The target was a DUF4142 domain-containing protein from Alphaproteobacteria.

Target sequence: MDRRHVLATLAAAVAAGPALAQQTMGSGSSGAAMSGTSSQMSGGMMPMGQAEQQYMQRTMMVGSVALETSKIALEKARNDDVKQFAKFEAEEQQTVAEIIRSMGDPSSTASTQSMPQGDMAQMVEKLRGTQAGAEFDRMYVMGQIQGHQELLKVQEEYIRGGQNMHVKHIAMLAAGRIREHIEDLQDLQKRKG

Starting minibinder sequence: RRRRRRRHEFWRLLLKVVFRLSPGFSEEDFRELVALVKKSMDSGMSPEEFAERLREFAREKRQ

Computed backbone of the complex, before any changes:
Amino acid sequence: MDRRHVLATLAAAVAAGPALAQQTMGSGSSGAAMSGTSSQMSGGMMPMGQAEQQYMQRTMMVGSVALETSKIALEKARNDDVKQFAKFEAEEQQTVAEIIRSMGDPSSTASTQSMPQGDMAQMVEKLRGTQAGAEFDRMYVMGQIQGHQELLKVQEEYIRGGQNMHVKHIAMLAAGRIREHIEDLQDLQKRKG
Amino acid sequence: RRRRRRRHEFWRLLLKVVFRLSPGFSEEDFRELVALVKKSMDSGMSPEEFAERLREFAREKRQ
Repeated sequence: MDRRHVLATLAAAVAAGPALAQQTMGSGSSGAAMSGTSSQMSGGMMPMGQAEQQYMQRTMMVGSVALETSKIALEKARNDDVKQFAKFEAEEQQTVAEIIRSMGDPSSTASTQSMPQGDMAQMVEKLRGTQAGAEFDRMYVMGQIQGHQELLKVQEEYIRGGQNMHVKHIAMLAAGRIREHIEDLQDLQKRKG
Repeated sequence: RRRRRRRHEFWRLLLKVVFRLSPGFSEEDFRELVALVKKSMDSGMSPEEFAERLREFAREKRQ
């Protein structure tokens, strides 16, 4: 029973991705400038503009917190399911970072250099200073939920308004996976309650 | 636990394929890929077999 739900959730998130609805709504509701302007934007893919660069920068920034805290949790988490989440999260965020770096202009610093800074760095260091045990695990899971909710907003905002289909496809896959992670994290939080 | 590992591995493979091929994707191509993912997940396909199916998909789209 639960096995089929879990697998269907990943596939449903990808299949239910709003690409078709966004394409249809974008064509009909946004006006002709987006879908009827083939003479300027030939072939259905828009160039990389400020919206794409801001999307990539925000995704990298928020993702860097999830990555760094997951590395800490690999060392300190006591719950085996939390450790497994941290392992997969670290690997997945590393893959996203590699892909976003590859999409960006190699000469641009906006998409290629993103580490936790300011308040985000302080959040990472607060977790690092928390003693291993149940409180560490709770703090990690709570922080991951908050970070994933922020990261989901970043993806959804780009999916709704972004004009680069390549970036939009990446955002749709990320959004689906983020929703799965939020469910997993909420399950972990509930069981430890 | 084994299913979380499988979803993890599937998603990473899928993301890499979309990144590599998506500049040339039509909306139909994307829908076909999503259908392949659903079929592969429902059938219990291994990540290694899924990677091979993705390579076949990629070859078909390169003309």

All structures and binding outcomes described here were predicted by computation, not measured.

Trial 1 introduced R1->M/W11->F into the starting binder, which served as the first template (the best design so far). R1 had hydrogen-bonded to the backbone of target Q84, while W11 lay against target E92, V96, L173 and R177 and hydrogen-bonded to the L173 backbone. The variant came out ahead in the prediction and became the template. M1 made no lasting contact, and F11 kept the same four neighbours without the hydrogen bond. An aromatic ring alone apparently sufficed there, although the gain could not be assigned to either mutation.

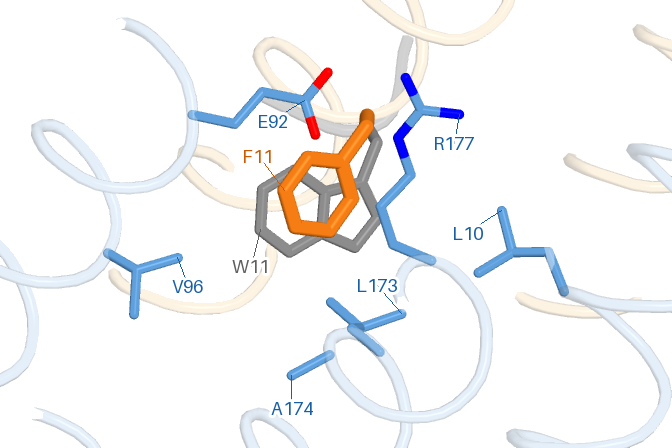
W11->F, with the old side chain in gray, the new one in orange and target residues, including E92, V96, L173 and R177, in blue. The close-ups each come from a single predicted structure, whose polar contacts are dashed; the text counts only contacts that most of the models share.

Trial 2 tested R5->H/R6->M. R5 had rested on target F88, and R6 sat near the like charge of target R3. Predicted binding was much weaker. The binder shifted, with H5 still on F88 and M6 only grazing target R3 and V6. Removing a repulsion might have been expected to help, and the contacts did not explain the loss.

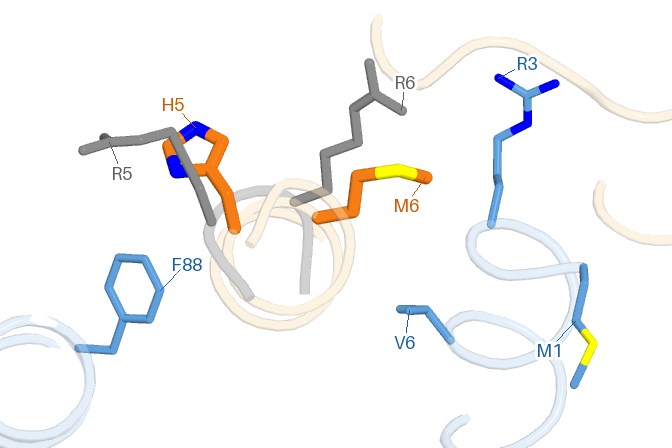
R5->H/R6->M with target R3, V6 and F88.

In trial 3, F19->L/E27->D altered a ring that touched target I99, S102 and M103 and a glutamate with no stable partner. The prediction was essentially unchanged, and the template was kept. In a shifted pose, L19 reached only I99, while D27 touched target M165 and hydrogen-bonded to H169. Binder S22 and P23 lost interactions with target H166, so gains and losses may have cancelled.

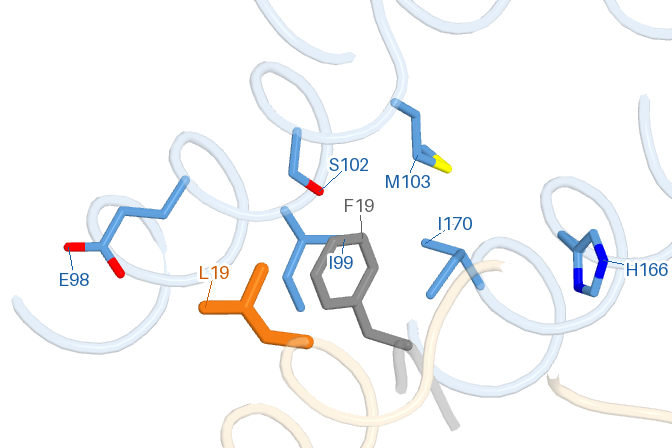
F19->L with target I99, S102, M103 and H166.

Trial 4 combined R3->H/F11->V. Binder R3 had formed a salt bridge with target D184, and F11 occupied the site among target E92, V96, L173 and R177. This design fell far behind in the prediction, and no reliable binding arrangement was found. Valine is probably too short to fill the ring's place and is less suited to a helix, though the change at position 3 may have contributed.

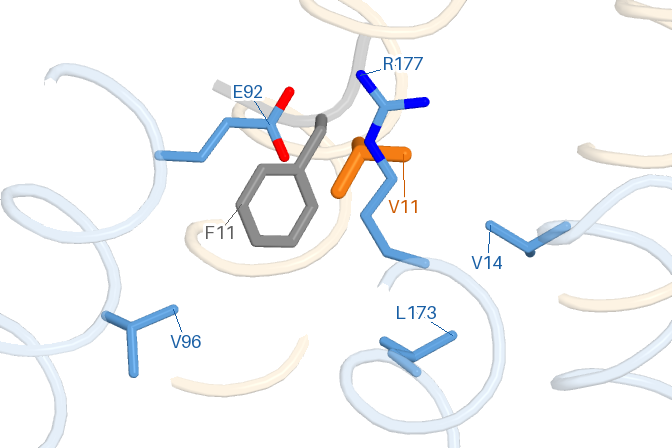
F11->V with target E92, V96, L173 and R177.

Trial 5 made the mutations E27->M/F30->Q in the second helix, where E27 had no persistent contact and F30 lay on target H169 and M172. Much weaker binding was predicted. The binder moved, leaving M27 without a partner and Q30 beside target V14 and A15. A flexible amide probably could not replace the broad nonpolar face that phenylalanine had offered.

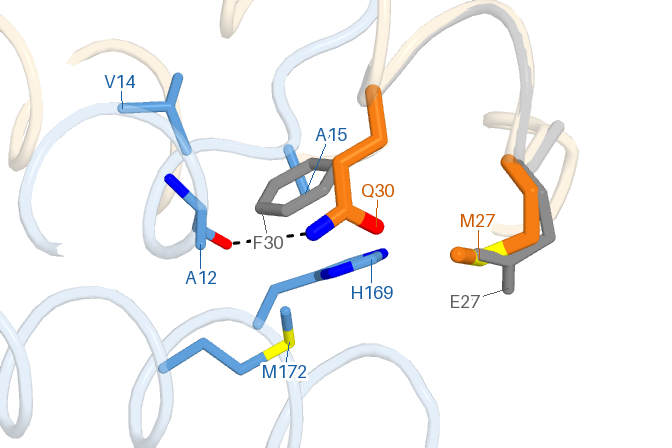
E27->M/F30->Q with target V14, A15, H169 and M172, the old binder superimposed on the new pose.

Trial 6 applied L14->P/E27->A to a leucine touching target L173 and to the same unengaged glutamate. The variant came out far behind in the prediction, with no dependable placement on the target. Proline lacks the backbone NH needed for helical hydrogen bonding, so it probably disrupted the first helix, which carried most of the interface.

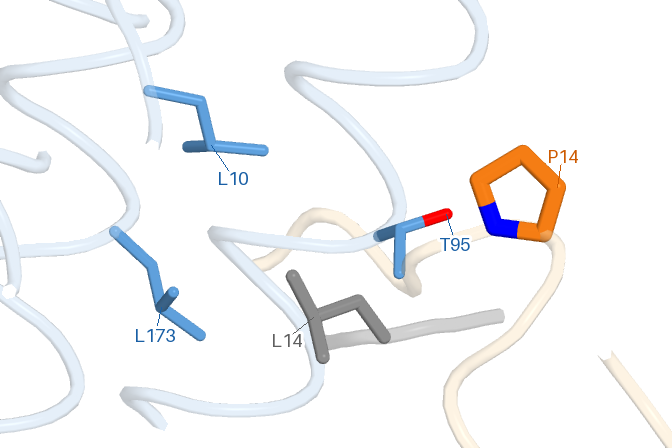
L14->P with target L10, T95 and L173, the variant superimposed on the earlier design's pose.

Trial 7 examined L15->F/R31->T. L15 had contacted target V96 and I99, whereas R31 had no regular partner. Predicted binding was weaker. F15 kept both contacts and added target I170 and L173, T31 remained unengaged, and the pose changed. The rigid ring may have been too bulky for this aliphatic patch, despite touching more of it.

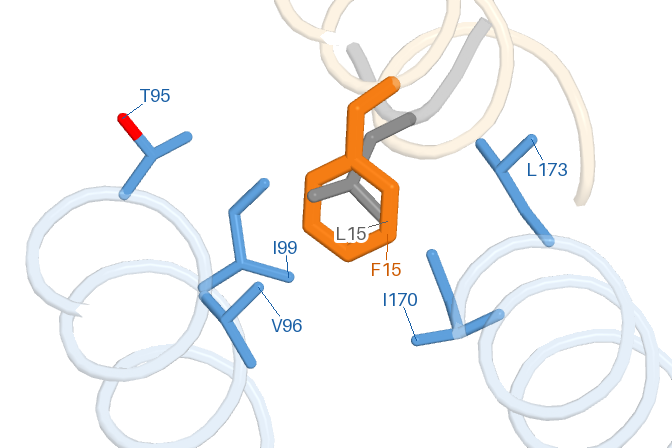
L15->F with target V96, I99, I170 and L173.

Trial 8 paired M41->F/E52->R. M41, in the second helix, had touched target L7, and E52, in the third, had no steady contact. The pair came out ahead in the prediction and was carried forward. The binder settled differently, but neither new residue held a consistent contact with the target. The interface therefore offered no clear explanation, and an effect on the binder's own fold or charge remained possible.

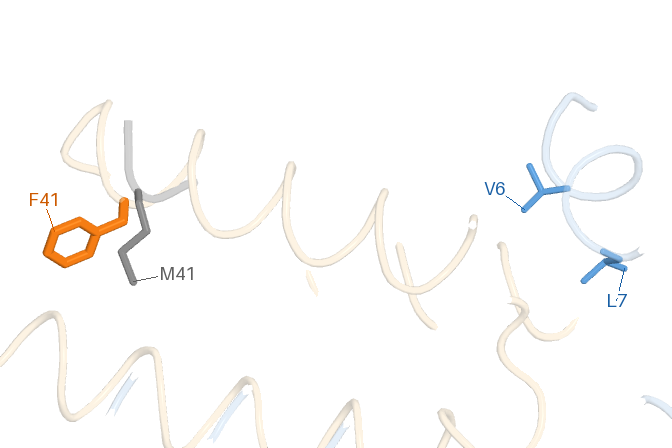
M41->F with target V6 and L7.

In trial 9, the mutations were R4->K/H8->Q. R4 had lain against target D184, while H8 touched target F88, E91 and E92 and hydrogen-bonded to both glutamates. Predicted binding weakened sharply. Q8 preserved those hydrogen bonds and added one to the F88 backbone, but K4 sat on F88 instead of D184. In the altered pose, binder R5 and R7 approached the like charges of target K87 and R177, and F11 left target V96. Keeping similar charge and hydrogen bonding was apparently not enough to preserve the fit.

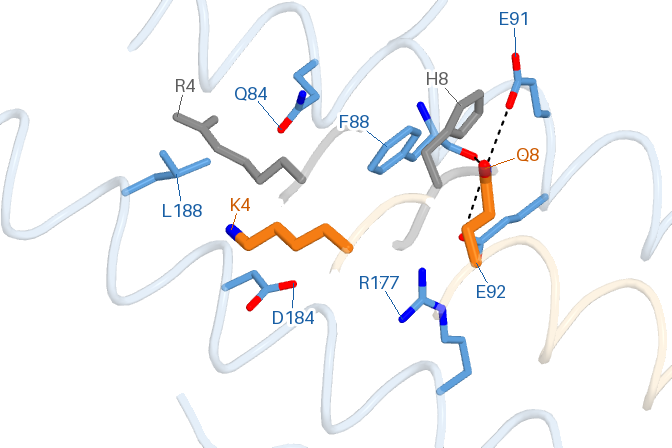
R4->K/H8->Q with target F88, E91, E92 and D184.

Trial 10 introduced V18->F/E27->L. V18 had touched target L173, and E27 still lacked a stable partner. The design came out behind in the prediction. F18 spread across target H169, I170 and L173, while L27 found no contact. The binder shifted, separating F11 from L173 and breaking the hydrogen bond from S22 to target H169. The larger side chain may have displaced its neighbours.

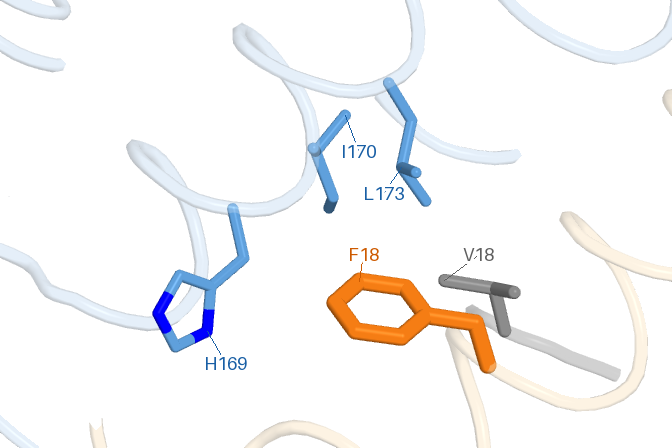
V18->F with target H169, I170 and L173.

Trial 11 tested F30->E/E32->H. In this template F30 covered target H169, M172 and L173, and E32 had no lasting contact. Binding was predicted to be weaker. E30 only brushed H169, H32 stayed unengaged, and the change in pose took binder R4 and R7 off target D184 and E180. A carboxylate was probably a poor match for this largely nonpolar surface.

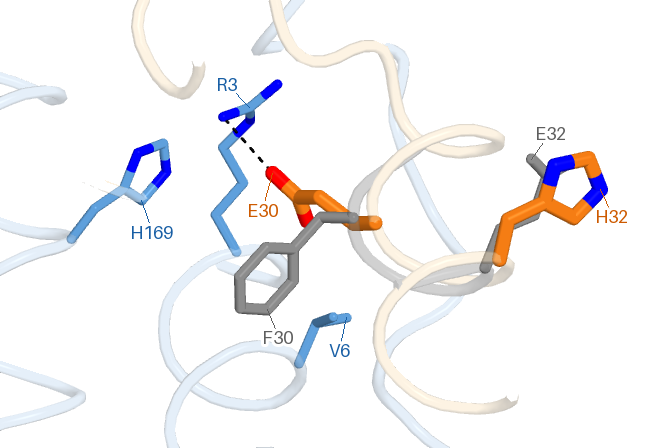
F30->E/E32->H with target R3, V6 and H169, the old binder superimposed on the new pose.

Trial 12 replaced two arginines through R4->L/R7->Y. They had contacted target D184 and E180, respectively. The prediction put the variant far behind and gave no trustworthy pose. Both mutations removed positive charge facing an acidic stretch of the target, a plausible cause, although their effects were not separated.

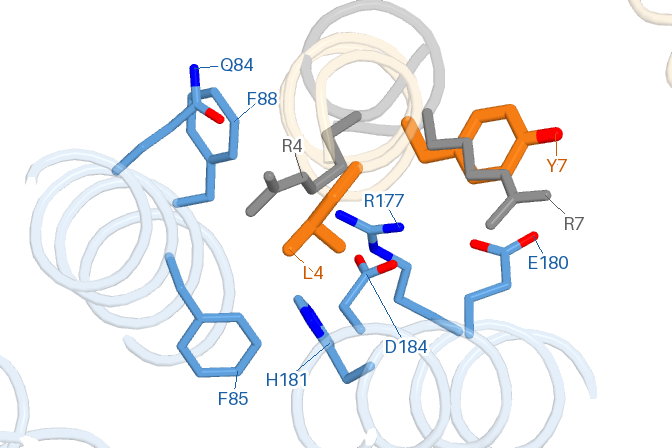
R4->L/R7->Y with target R177, E180 and D184, the variant superimposed on the earlier design's pose.

Trial 13 combined D29->M/F30->N, changing an aspartate without a steady partner and the ring on target H169, M172 and L173. Predicted binding was much weaker. The binder moved, M29 made no stable contact, and N30 retained only H169. Together with the glutamine and glutamate variants, this suggested that position 30 needed a large nonpolar side chain, though each had included a second mutation.

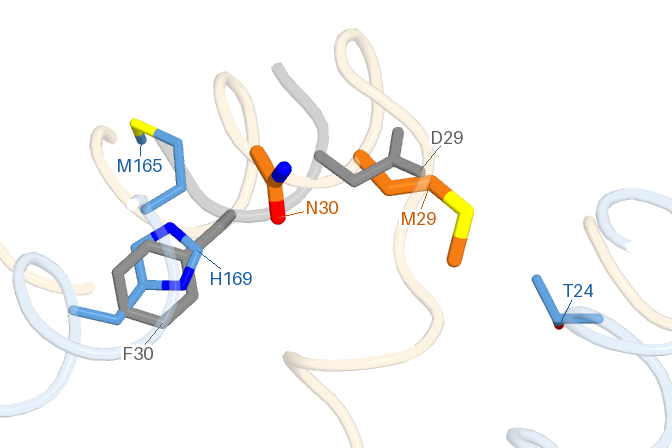
D29->M/F30->N with target M165 and H169, the old binder superimposed on the new pose.

In trial 14, L14->V/L15->I changed the leucines that touched target L173 and I99, respectively. Predicted binding was stronger, and the variant became the template. V14 stayed on L173, while I15 contacted target I99, I170 and L173. Binder R12 and K16 also engaged target T95, although S22 lost its hydrogen bond to target H169. Isoleucine may have fitted the hydrophobic patch without the bulk of phenylalanine, but the contribution of V14 was not isolated.

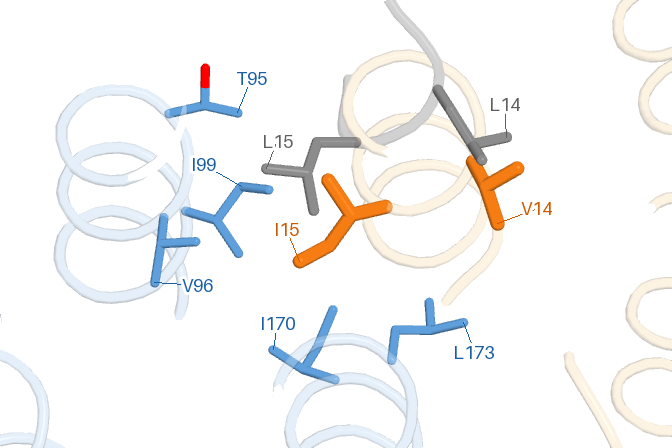
L14->V/L15->I with target T95, I99, I170 and L173.

Trial 15 made the mutations F19->H/S22->R. F19 had lain against target I99, S102, M103 and H166, and S22, in the following loop, also touched H166. This design came out ahead in the prediction and was adopted as the template. H19 remained on I99, M103 and H166 and formed hydrogen bonds to S102 and H166, while R22 rested on H166. A ring able to hydrogen-bond probably suited this partly polar site, though R22 may have shared in the gain.

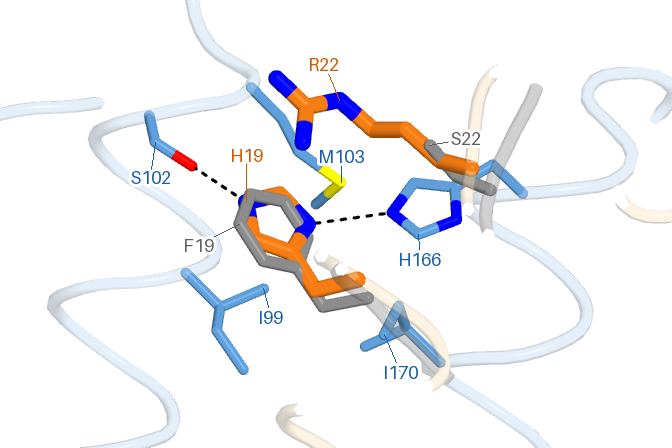
F19->H/S22->R with target I99, S102, M103 and H166.

Trial 16 tested R3->D/R12->K. Binder R3 had touched the like-charged target R3. R12 lay along target E91 and E92, with a salt bridge to E91 and a hydrogen bond to T95. Predicted binding stayed about level, so the template was retained. D3 had no consistent partner, and K12 kept only the salt bridge. Relief of the repulsion may have offset the lost contacts, or neither change mattered much.

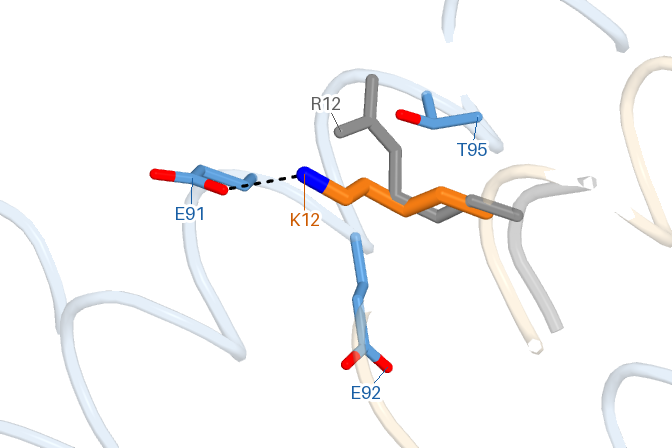
R12->K with target E91, E92 and T95.

Trial 17 introduced F11->Y/V37->N. F11 had sat among target E92, V96, L173 and R177, and V37 only grazed target L10. The prediction showed little difference, and the mutations were not kept. Y11 exchanged V96 for target A174, and N37 made no steady contact. In the shifted pose, binder R7 gained a salt bridge to target E180, while R4 and F41 left target D184 and V6. The result was consistent with position 11 accepting several aromatic rings.

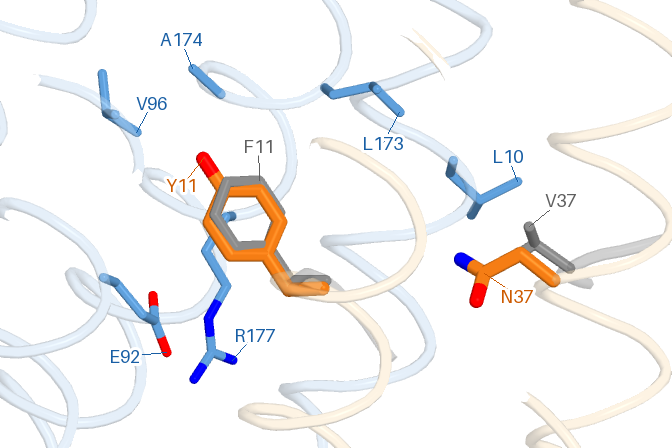
F11->Y/V37->N with target L10, E92, V96, L173, A174 and R177.

The best design overall came from trial 15 and carried R1->M/W11->F/L14->V/L15->I/F19->H/S22->R/M41->F/E52->R. Its predicted binding was much stronger than that of the starting design, and its interface was modelled with confidence.

Final sequence: MRRRRRRHEFFRLVIKVVHRLRPGFSEEDFRELVALVKKSFDSGMSPEEFARRLREFAREKRQ

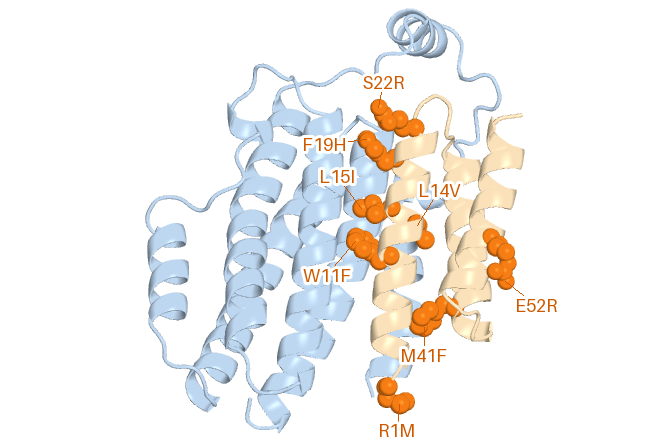
The final complex, with the target in pale blue, the binder in pale orange and side chains differing from the start as orange spheres.

The predictions favored an unbroken first helix presenting charged, hydrophobic and hydrogen-bonding groups in succession, with the caveat that mutations were always tested in pairs. At the acidic end of the site, they favored arginines at binder positions 4 and 7, facing target D184 and nearby acids, along with H8 and a positive residue at 12 beside target E91 and E92. In the middle, they favored an aromatic ring at 11 against target V96, L173 and R177, and compact aliphatic residues at 14, 15 and 18 around target L173, with I15 also reaching I99 and I170. Further along, the preferred combination was H19, hydrogen-bonded to target S102 and H166, with R22 beside H166, while the second helix supplied F30 over target H169, M172 and L173. The predictions disfavored designs with proline in the first helix, a small residue at 11, phenylalanine at 15 or 18, a polar residue at 30, or paired replacements within the basic stretch from R4 to H8.